# A helical minibinder on a VCBS repeat-containing protein

The binder covers a largely hydrophobic surface where a loop, a strand and short helical stretches of the target meet. The target is a VCBS repeat-containing protein from a Gemmatimonadota bacterium, and the binder is a 93-residue, three-helix miniprotein. All structures here are modelled, and every verdict on binding is a prediction drawn from them, not a measurement.

Target sequence: MTSRAFLLPAVLVLLASTVRAQWASRSSAVPLWADSALTKAGFWAGYDFTSRVSPEIAYGDLDGDGLWDIALGIVDKAGRRHGVAIVNQIDRSVHILGAGKPLANGRVEFSDWSLAELLGYRAGVRVLDWHASGWFVWNGQTYVWVQDSE

Starting binder: GKKERRKIILKYIRKIIKALFELIRILIRLLKRKKGEDDEIEKDLMDVIKKAFKLLAQLKQYVRSKTLKQLIQKVAQLIHQIQDFAEILFEAN

This is the structural model for those sequences.
């Protein structure tokens, strides 16, 4: 009984401490490590989070290393174009998809996406809001567009 | 059928809960660490984090309801928060 009683208060203290450490984050749903990575990459100069991209946040193994990364709905400030930012958990690298950066089909934005599974153990960003659709997949160095067959 | 899928879901949920308790135990080890233990504790932490994410990926394959899919995302958020806390503790010397 004593070990279970000790573990529950310890879990609550750890969770509360994590929440308090995250109050410097611009969103309570975004981990501090990801917010810090965005800040170091200069993300806030050109981009913001937006609720106009659906979903606004998702977690999955996007770079195939077994750790779950974070994908966030974003908008570029200059042109108000929508897309997704990925922060890889292993190296804290930031990758911008759409939001003014061209896709292979000539479009520069998207607003509707999901995590798509590849080979049953990793994910990509599946773009759902155009009728010529596709997805972004990690190639070992960056996320590349893969067009759906038409 | 449905009963078999539910049993598999419950099995993975139990394994995920166990992994979360392992993470908490590692955080307690980190709080009580002696000099020279950082590398071993960090390795153990990352091993359990990877295990927890693997279990989440396996559970996700069987889950159809929106509610359970949202729960999986919240558990992933919790694992990242535990990692945030661990990083703070590693830097507190």
């Amino acid at each position: 009984m004593t070990s279970r009683a000790f573990l529950l208060p310890a879990v609550l203290v750890l969770l509360a401490s994590t929440v308090r450490a995250q109050w410097a984050s611009r969103s309570s749903a975004v981990p501090l490590w990801a917010d810090s990575a965005l800040t170091k990459a200069g993300f806030w100069a050109g981009y913001d989070f937006t609720s106009r991209v659906s979903p606004e946040i998702a977690y999955g193994d996007l770079d195939g290393d077994g750790l779950w990364d974070i994908a966030l709905g974003i908008v570029d400030k200059a042109g108000r174009r929508h897309g997704v930012a990925i922060v890889n958990q292993i190296d804290r690298s930031v990758h911008i998809l759409g939001a003014g950066k061209p896709l292979a089909n000539g479009r520069v934005e998207f607003s509707d996406w999901s995590l798509a599974e590849l080979l049953g153990y990793r994910a990509g960003v599946r773009v759902l809001d155009w009728h010529a659709s596709g997805w972004f997949v990690w190639n070992g160095q960056t996320y590349v567009w893969v067009q759906d067959s038409e | 059928g449905k009963k078999e899928r539910r049993k598999i879901i419950l099995k993975y949920i139990r394994k995920i809960i166990k992994a979360l308790f392992e993470l908490i135990r590692i955080l307690i080890r980190l709080l009580k660490r002696k000099k020279g233990e950082d590398d071993e504790i960090e390795k153990d932490l990352m091993d359990v984090i990877k295990k927890a994410f693997k279990l989440l990926a396996q559970l996700k394959q069987y889950v159809r309801s929106k509610t359970l899919k949202q729960l999986i995302q919240k558990v992933a958020q919790l694992i990242h928060q535990i990692q945030d806390f661990a990083e703070i503790l590693f830097e507190a010397n």

At the outset, binder helix 2 lies against target Leu67 and Trp68, while helix 3 runs across target Tyr59, Pro31, Leu32 and Trp33. Each step mutates the working design, meaning the best so far, and is compared with it.

## The periphery

Step 1 makes p.Asp39Glu in binder helix 2, where the aspartate has no stable contact with the target. Predicted affinity is essentially unchanged, and the mutation is not kept. Glutamate also stays clear of the target, so the same charge on a longer side chain probably matters little, although binder Gln81 now meets target Gln22.

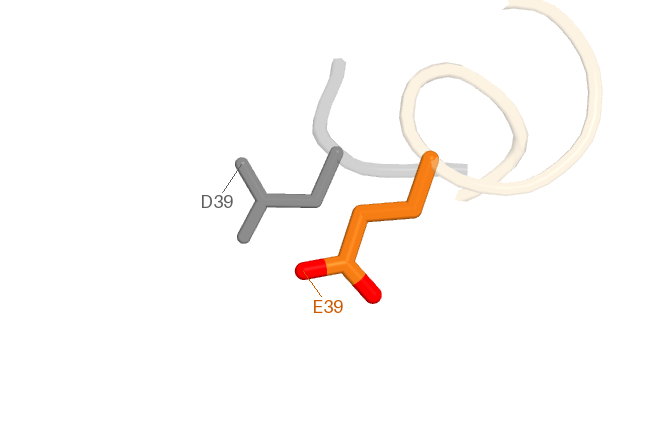
Binder p.Asp39Glu, with the old side chain gray and the new one orange; target residues, blue in these close-ups, are too distant to appear. Only one of the repeated predictions is pictured each time, with dashes for its possible hydrogen bonds; the description keeps to bonds found in a majority of the models.

Step 2 pairs p.Lys32Arg in helix 1 with p.Glu87Ala in helix 3. Binder Lys32 has no lasting target contact, whereas Glu87 forms a salt bridge with target Arg92. The modelled interaction gets stronger, and both mutations enter the working design. Neither new residue holds a contact, though binder Gln77 gains one with target Ala29. The salt bridge appears dispensable, but the contacts do not explain the gain, and neither mutation can be credited alone.

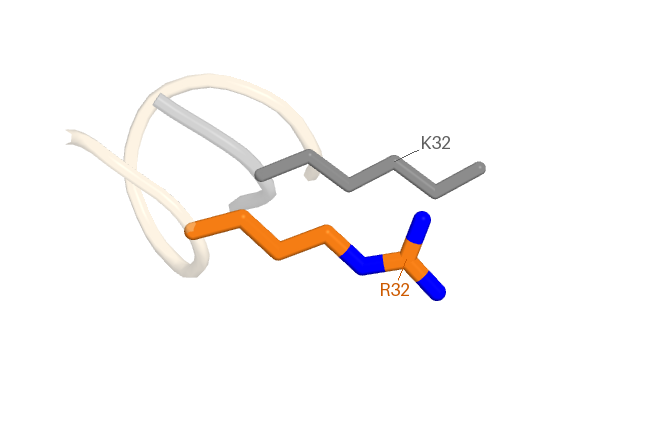
Binder p.Lys32Arg, with no target residue near enough to show.

## The central patch around target Trp68

In step 3, p.Ile72Met replaces a helix 3 isoleucine that rests on target Trp68. The variant is far less likely to bind, by the model, and is dropped. It has no reliable placement on the target. Flexible methionine may support the indole ring less well than compact, branched isoleucine.

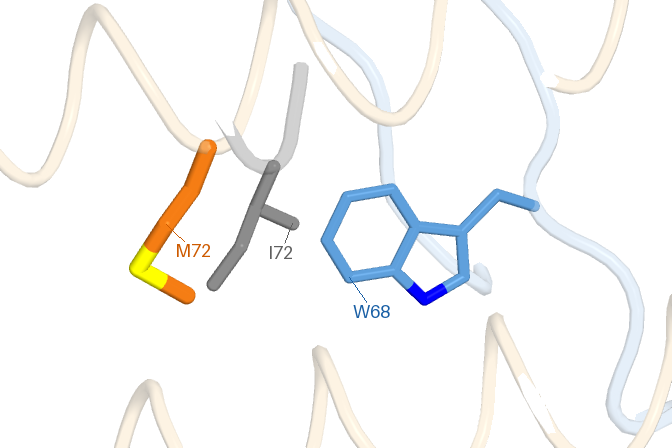
Binder p.Ile72Met beside target Trp68.

Step 4 introduces p.Asp84Glu in helix 3. The aspartate touches target Pro31 and Leu32 and hydrogen-bonds to the backbone of Leu32 and Trp33. Predicted affinity decreases sharply, so aspartate stays. No dependable complex emerges. Backbone hydrogen bonds demand precise geometry, and an extra methylene probably carries the carboxylate out of position.

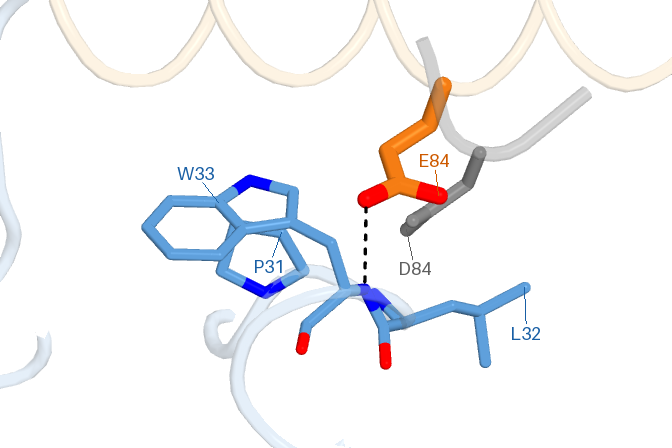
Binder p.Asp84Glu with target Pro31, Leu32 and Trp33.

Step 5, p.Phe53Ile, changes the helix 2 ring that lies against target Leu67 and Trp68. This is predicted to be very harmful and is discarded. The model cannot settle on a binding arrangement, suggesting that hydrophobicity is insufficient without the ring's reach and flat face.

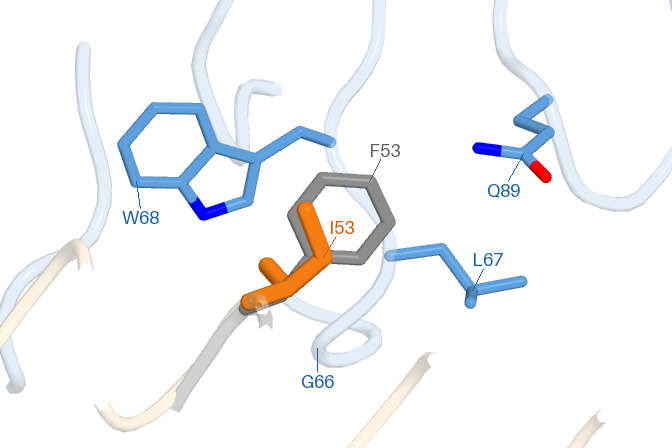
Binder p.Phe53Ile, overlaid on the earlier pose, with target Gly66, Leu67, Trp68 and Gln89.

Step 6 tries p.Phe53Tyr at the same contact with target Leu67 and Trp68. The variant is predicted to bind much more weakly, and phenylalanine remains. Its placement is again uncertain. The ring is preserved, so the likely problem is a hydroxyl that lacks room or a hydrogen-bond partner.

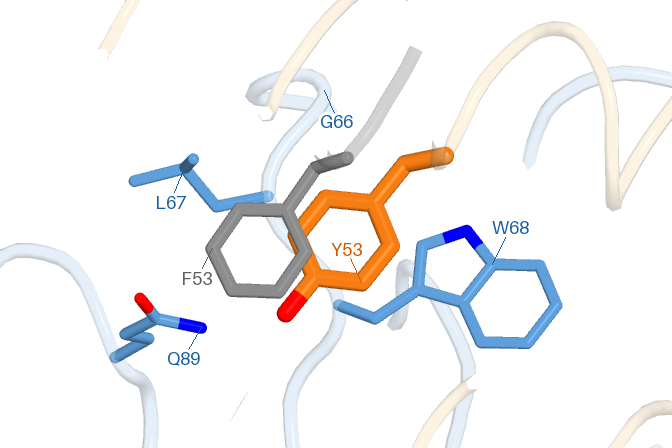
Binder p.Phe53Tyr near target Gly66, Leu67, Trp68 and Gln89.

Step 7 makes p.His80Phe in helix 3. The histidine sits among target Pro31, Trp33, Tyr59 and Trp68 and hydrogen-bonds to the Trp68 backbone. Predicted affinity increases greatly, and this becomes the working design. Phenylalanine touches the same residues without the hydrogen bond, so a larger, nonpolar ring probably suits this aromatic pocket better. Elsewhere, binder Lys50 gains a hydrogen bond to the target Asp65 backbone. Binder Gln77 leaves target Ala29 and hydrogen-bonds to Tyr59, while binder Gln73 loses its bond to that tyrosine's backbone.

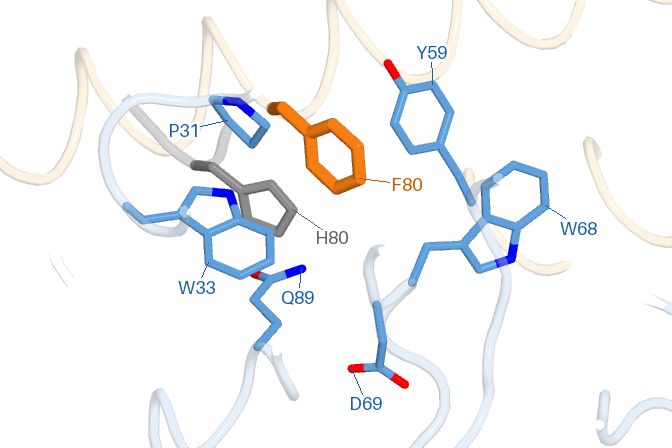
Binder p.His80Phe among target Pro31, Trp33, Tyr59, Trp68, Asp69 and Gln89.

## Helix 2 and the helix 3 pocket

Step 8 repeats p.Asp39Glu on the new working design, where the aspartate still has no target partner. The change is predicted to be harmless but no improvement, and it is left out. Glutamate likewise finds no partner. Binder Leu27 picks up target Leu15 and binder Ala76 loses target Tyr59, with no evident net effect.

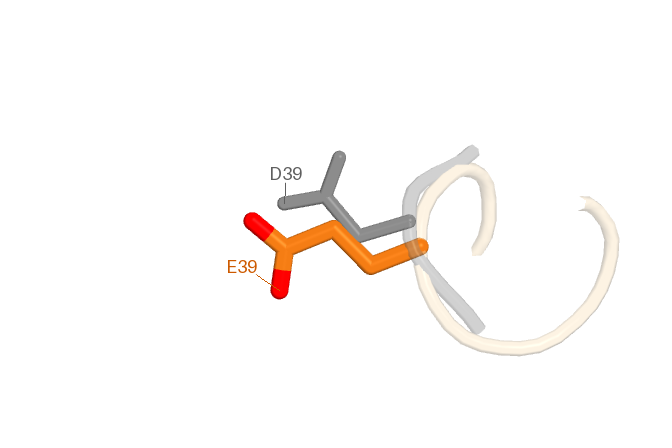
Binder p.Asp39Glu, again with no target residue within drawing range.

In step 9, p.Leu56Tyr alters a helix 2 leucine in contact with target Trp68. The modelled interaction gets much weaker, so leucine is retained. The variant has no trustworthy docked position. A long, rigid ring with a polar tip may not fit where leucine meets the indole.

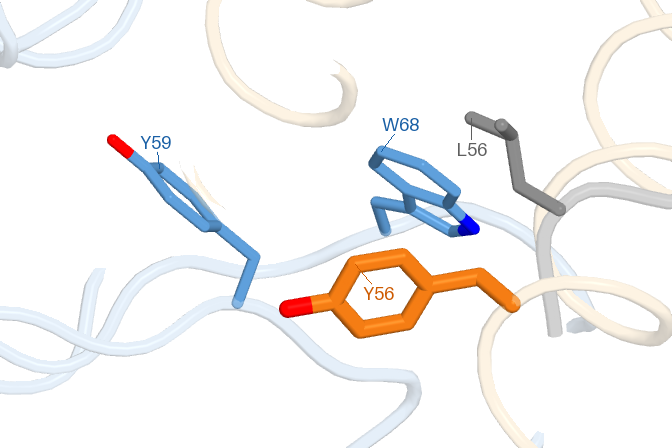
Binder p.Leu56Tyr beside target Tyr59 and Trp68.

Step 10 applies p.Phe80Asp to the binder ring enclosed by target Pro31, Trp33, Tyr59 and Trp68. By the model, binding becomes far less likely, and the variant is set aside. No clear binding mode is found. Aspartate would leave much of the pocket empty and bury a charge among nonpolar groups.

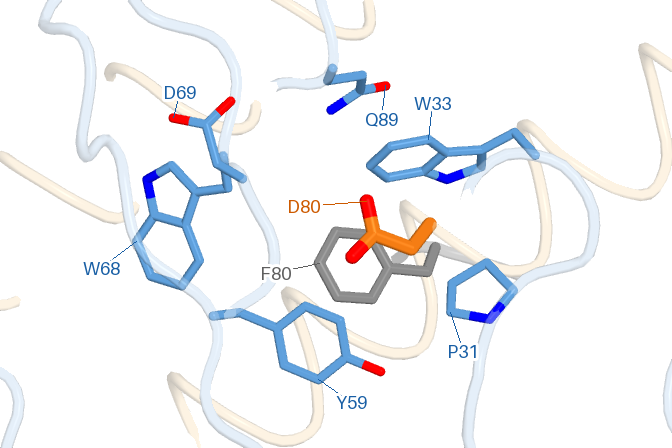
Binder p.Phe80Asp with target Pro31, Trp33, Tyr59, Trp68, Asp69 and Gln89.

## The helix 1 edge and the pocket

Step 11 makes p.Leu27Phe in helix 1, where the leucine only grazes target Val11. The modelled interaction is about as strong as before, and the working design stands. Phenylalanine forms no persistent contact, so extra hydrophobic bulk seems to offer little at this edge.

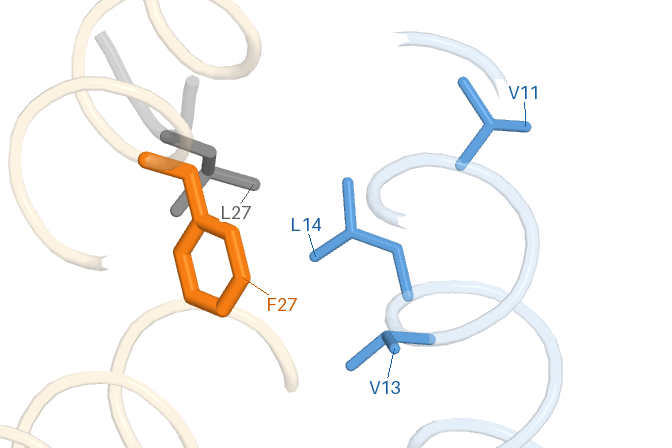
Binder p.Leu27Phe near target Val11, Val13 and Leu14.

Step 12 combines p.Ile28Lys with p.Phe80Leu. Binder Ile28 brushes target Leu7 and Val11, and Phe80 fills the pocket of target Pro31, Trp33, Tyr59 and Trp68. The pair is predicted to bind far more weakly and is not adopted. Lys28 makes no stable contact, and Leu80 reaches Pro31 and Tyr59 but neither tryptophan. The binder shifts, and its Ile72 leaves target Trp68. Binder Lys50 loses its backbone hydrogen bond, while Gln61 and Gln73 gain such bonds to target Gly120 and Tyr59. An underfilled pocket is a plausible cause, though the lysine may contribute.

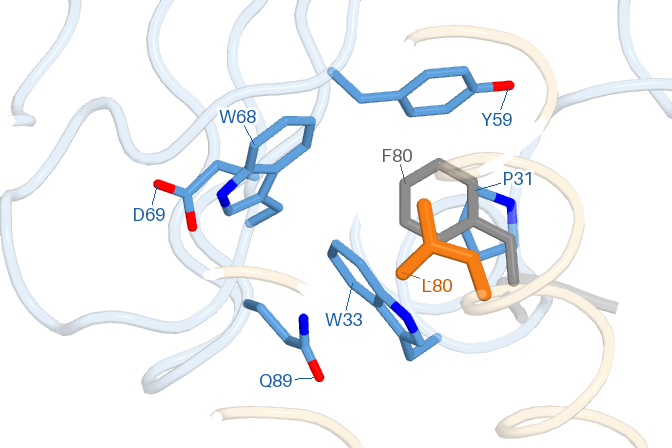
Binder p.Phe80Leu among target Pro31, Trp33, Tyr59, Trp68, Asp69 and Gln89.

## Along target Leu67 and Trp68

Step 13 brings together p.Leu56Lys and p.Gln83Ala. Binder Leu56 lies on target Trp68, and Gln83 in helix 3 hydrogen-bonds to target Gln89. Predicted affinity falls steeply, and neither mutation is kept. The model gives no convincing complex. A charge at a hydrophobic contact, the missing hydrogen bond, or both could be responsible.

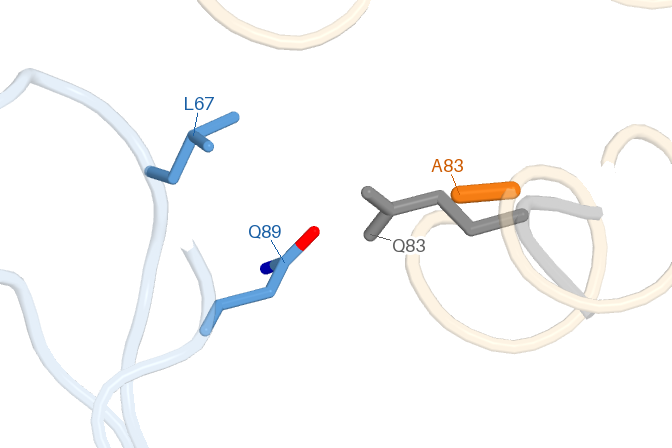
Binder p.Gln83Ala, overlaid on the earlier pose, with target Leu67 and Gln89.

In step 14, p.Ile49Thr replaces a helix 2 residue at the fringe of target Leu67. The variant is predicted to bind more tightly and becomes the working design. Threonine touches Leu67 just as lightly, but the binder shifts on the target. The smaller side chain may allow better seating, though its own contacts do not account for the gain.

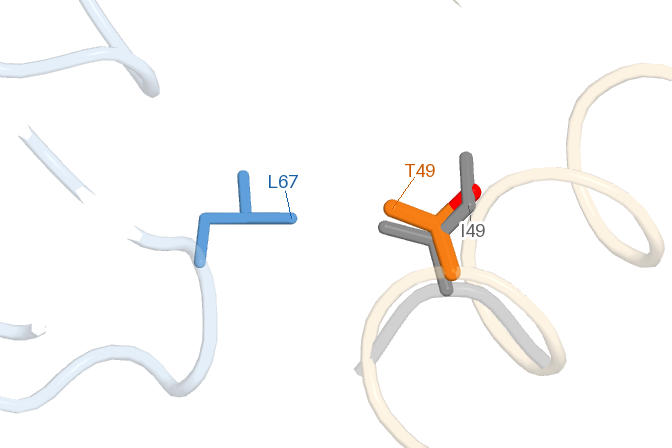
Binder p.Ile49Thr beside target Leu67.

Step 15 joins p.Phe53Tyr and p.Phe80His. Binder Phe53 rests on target Leu67 and Trp68, while Phe80 now touches target Ile70 as well as Pro31, Trp33, Tyr59 and Trp68. Together the mutations are predicted to be strongly harmful, so both phenylalanines stay. No reliable arrangement is found. Both rings become more polar, and each substitution was already the poorer option in steps 6 and 7, so both probably contribute.

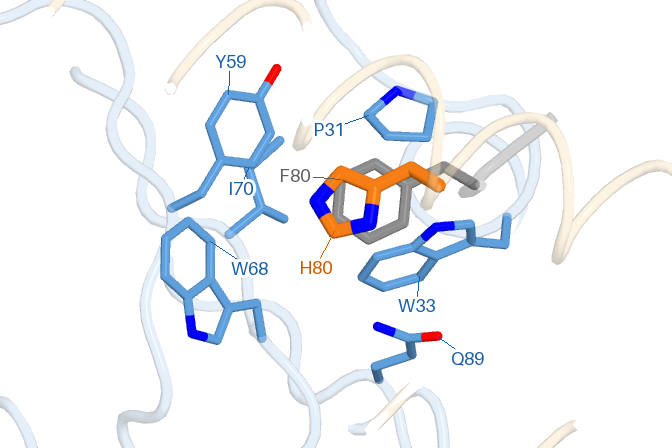
Binder p.Phe80His with target Pro31, Trp33, Tyr59, Trp68, Ile70 and Gln89.

Step 16 makes p.Phe53Gln, replacing the binder ring against target Leu67 and Trp68. The modelled interaction weakens greatly, and the mutation is not carried forward. Glutamine touches Trp68 and forms hydrogen bonds with it involving backbone atoms, but it loses Leu67, which binder Thr49 now meets more fully. Binder Ile72 also loses target Trp68, and Phe80 loses target Ile70. The polar contacts apparently cannot replace the ring's nonpolar fit.

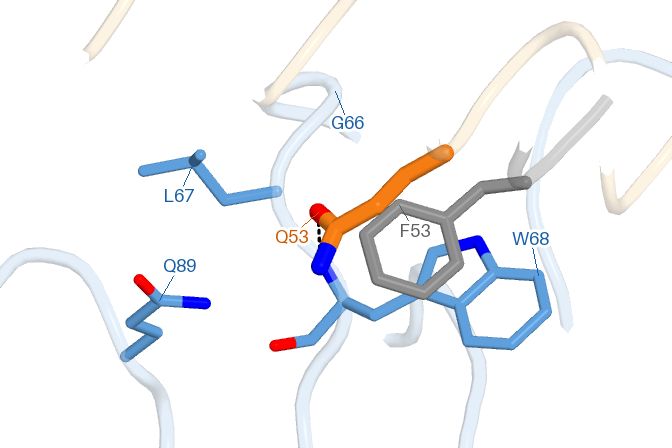
Binder p.Phe53Gln near target Gly66, Leu67, Trp68 and Gln89.

## The whole interface

The best design comes from step 14 and carries p.Lys32Arg, p.Ile49Thr, p.His80Phe and p.Glu87Ala. It is predicted to bind far more tightly than the starting binder, and its interface is modelled with confidence.

Final binder: GKKERRKIILKYIRKIIKALFELIRILIRLLRRKKGEDDEIEKDLMDVTKKAFKLLAQLKQYVRSKTLKQLIQKVAQLIFQIQDFAAILFEAN

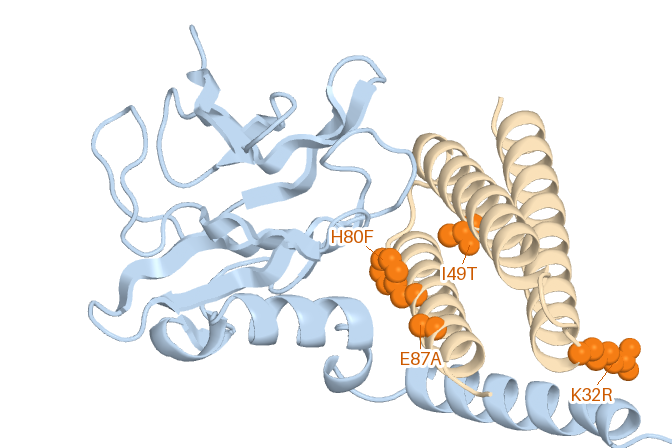
The final complex, with the target pale blue, the binder pale orange and side chains that differ from the start as orange spheres.

The predictions favor a close nonpolar fit around target Trp68. Binder position 80 does best with phenylalanine in the pocket formed by target Pro31, Trp33, Tyr59, Trp68 and Ile70. Position 53 also favors phenylalanine, spanning target Leu67 and Trp68, with binder Leu56 and Ile72 supplying aliphatic support to the indole.

Around that core, the model prefers short Asp84 against the target Leu32 and Trp33 backbone, and threonine over isoleucine at binder position 49. Binder Lys50, Gln77 and Gln83 add hydrogen bonds to target Asp65, Tyr59 and Gln89, respectively, although their individual worth is untested. Binder positions 27 and 39 tolerate the similar residues tried, and the salt bridge to target Arg92 appears unnecessary.

The predictions argue against smaller or more polar residues at binder positions 53 and 80, and against even conservative changes of shape, such as tyrosine at 53, methionine at 72 or glutamate at 84. In the modelled core, an added hydrogen bond is a poor exchange for a well-fitted hydrophobic ring.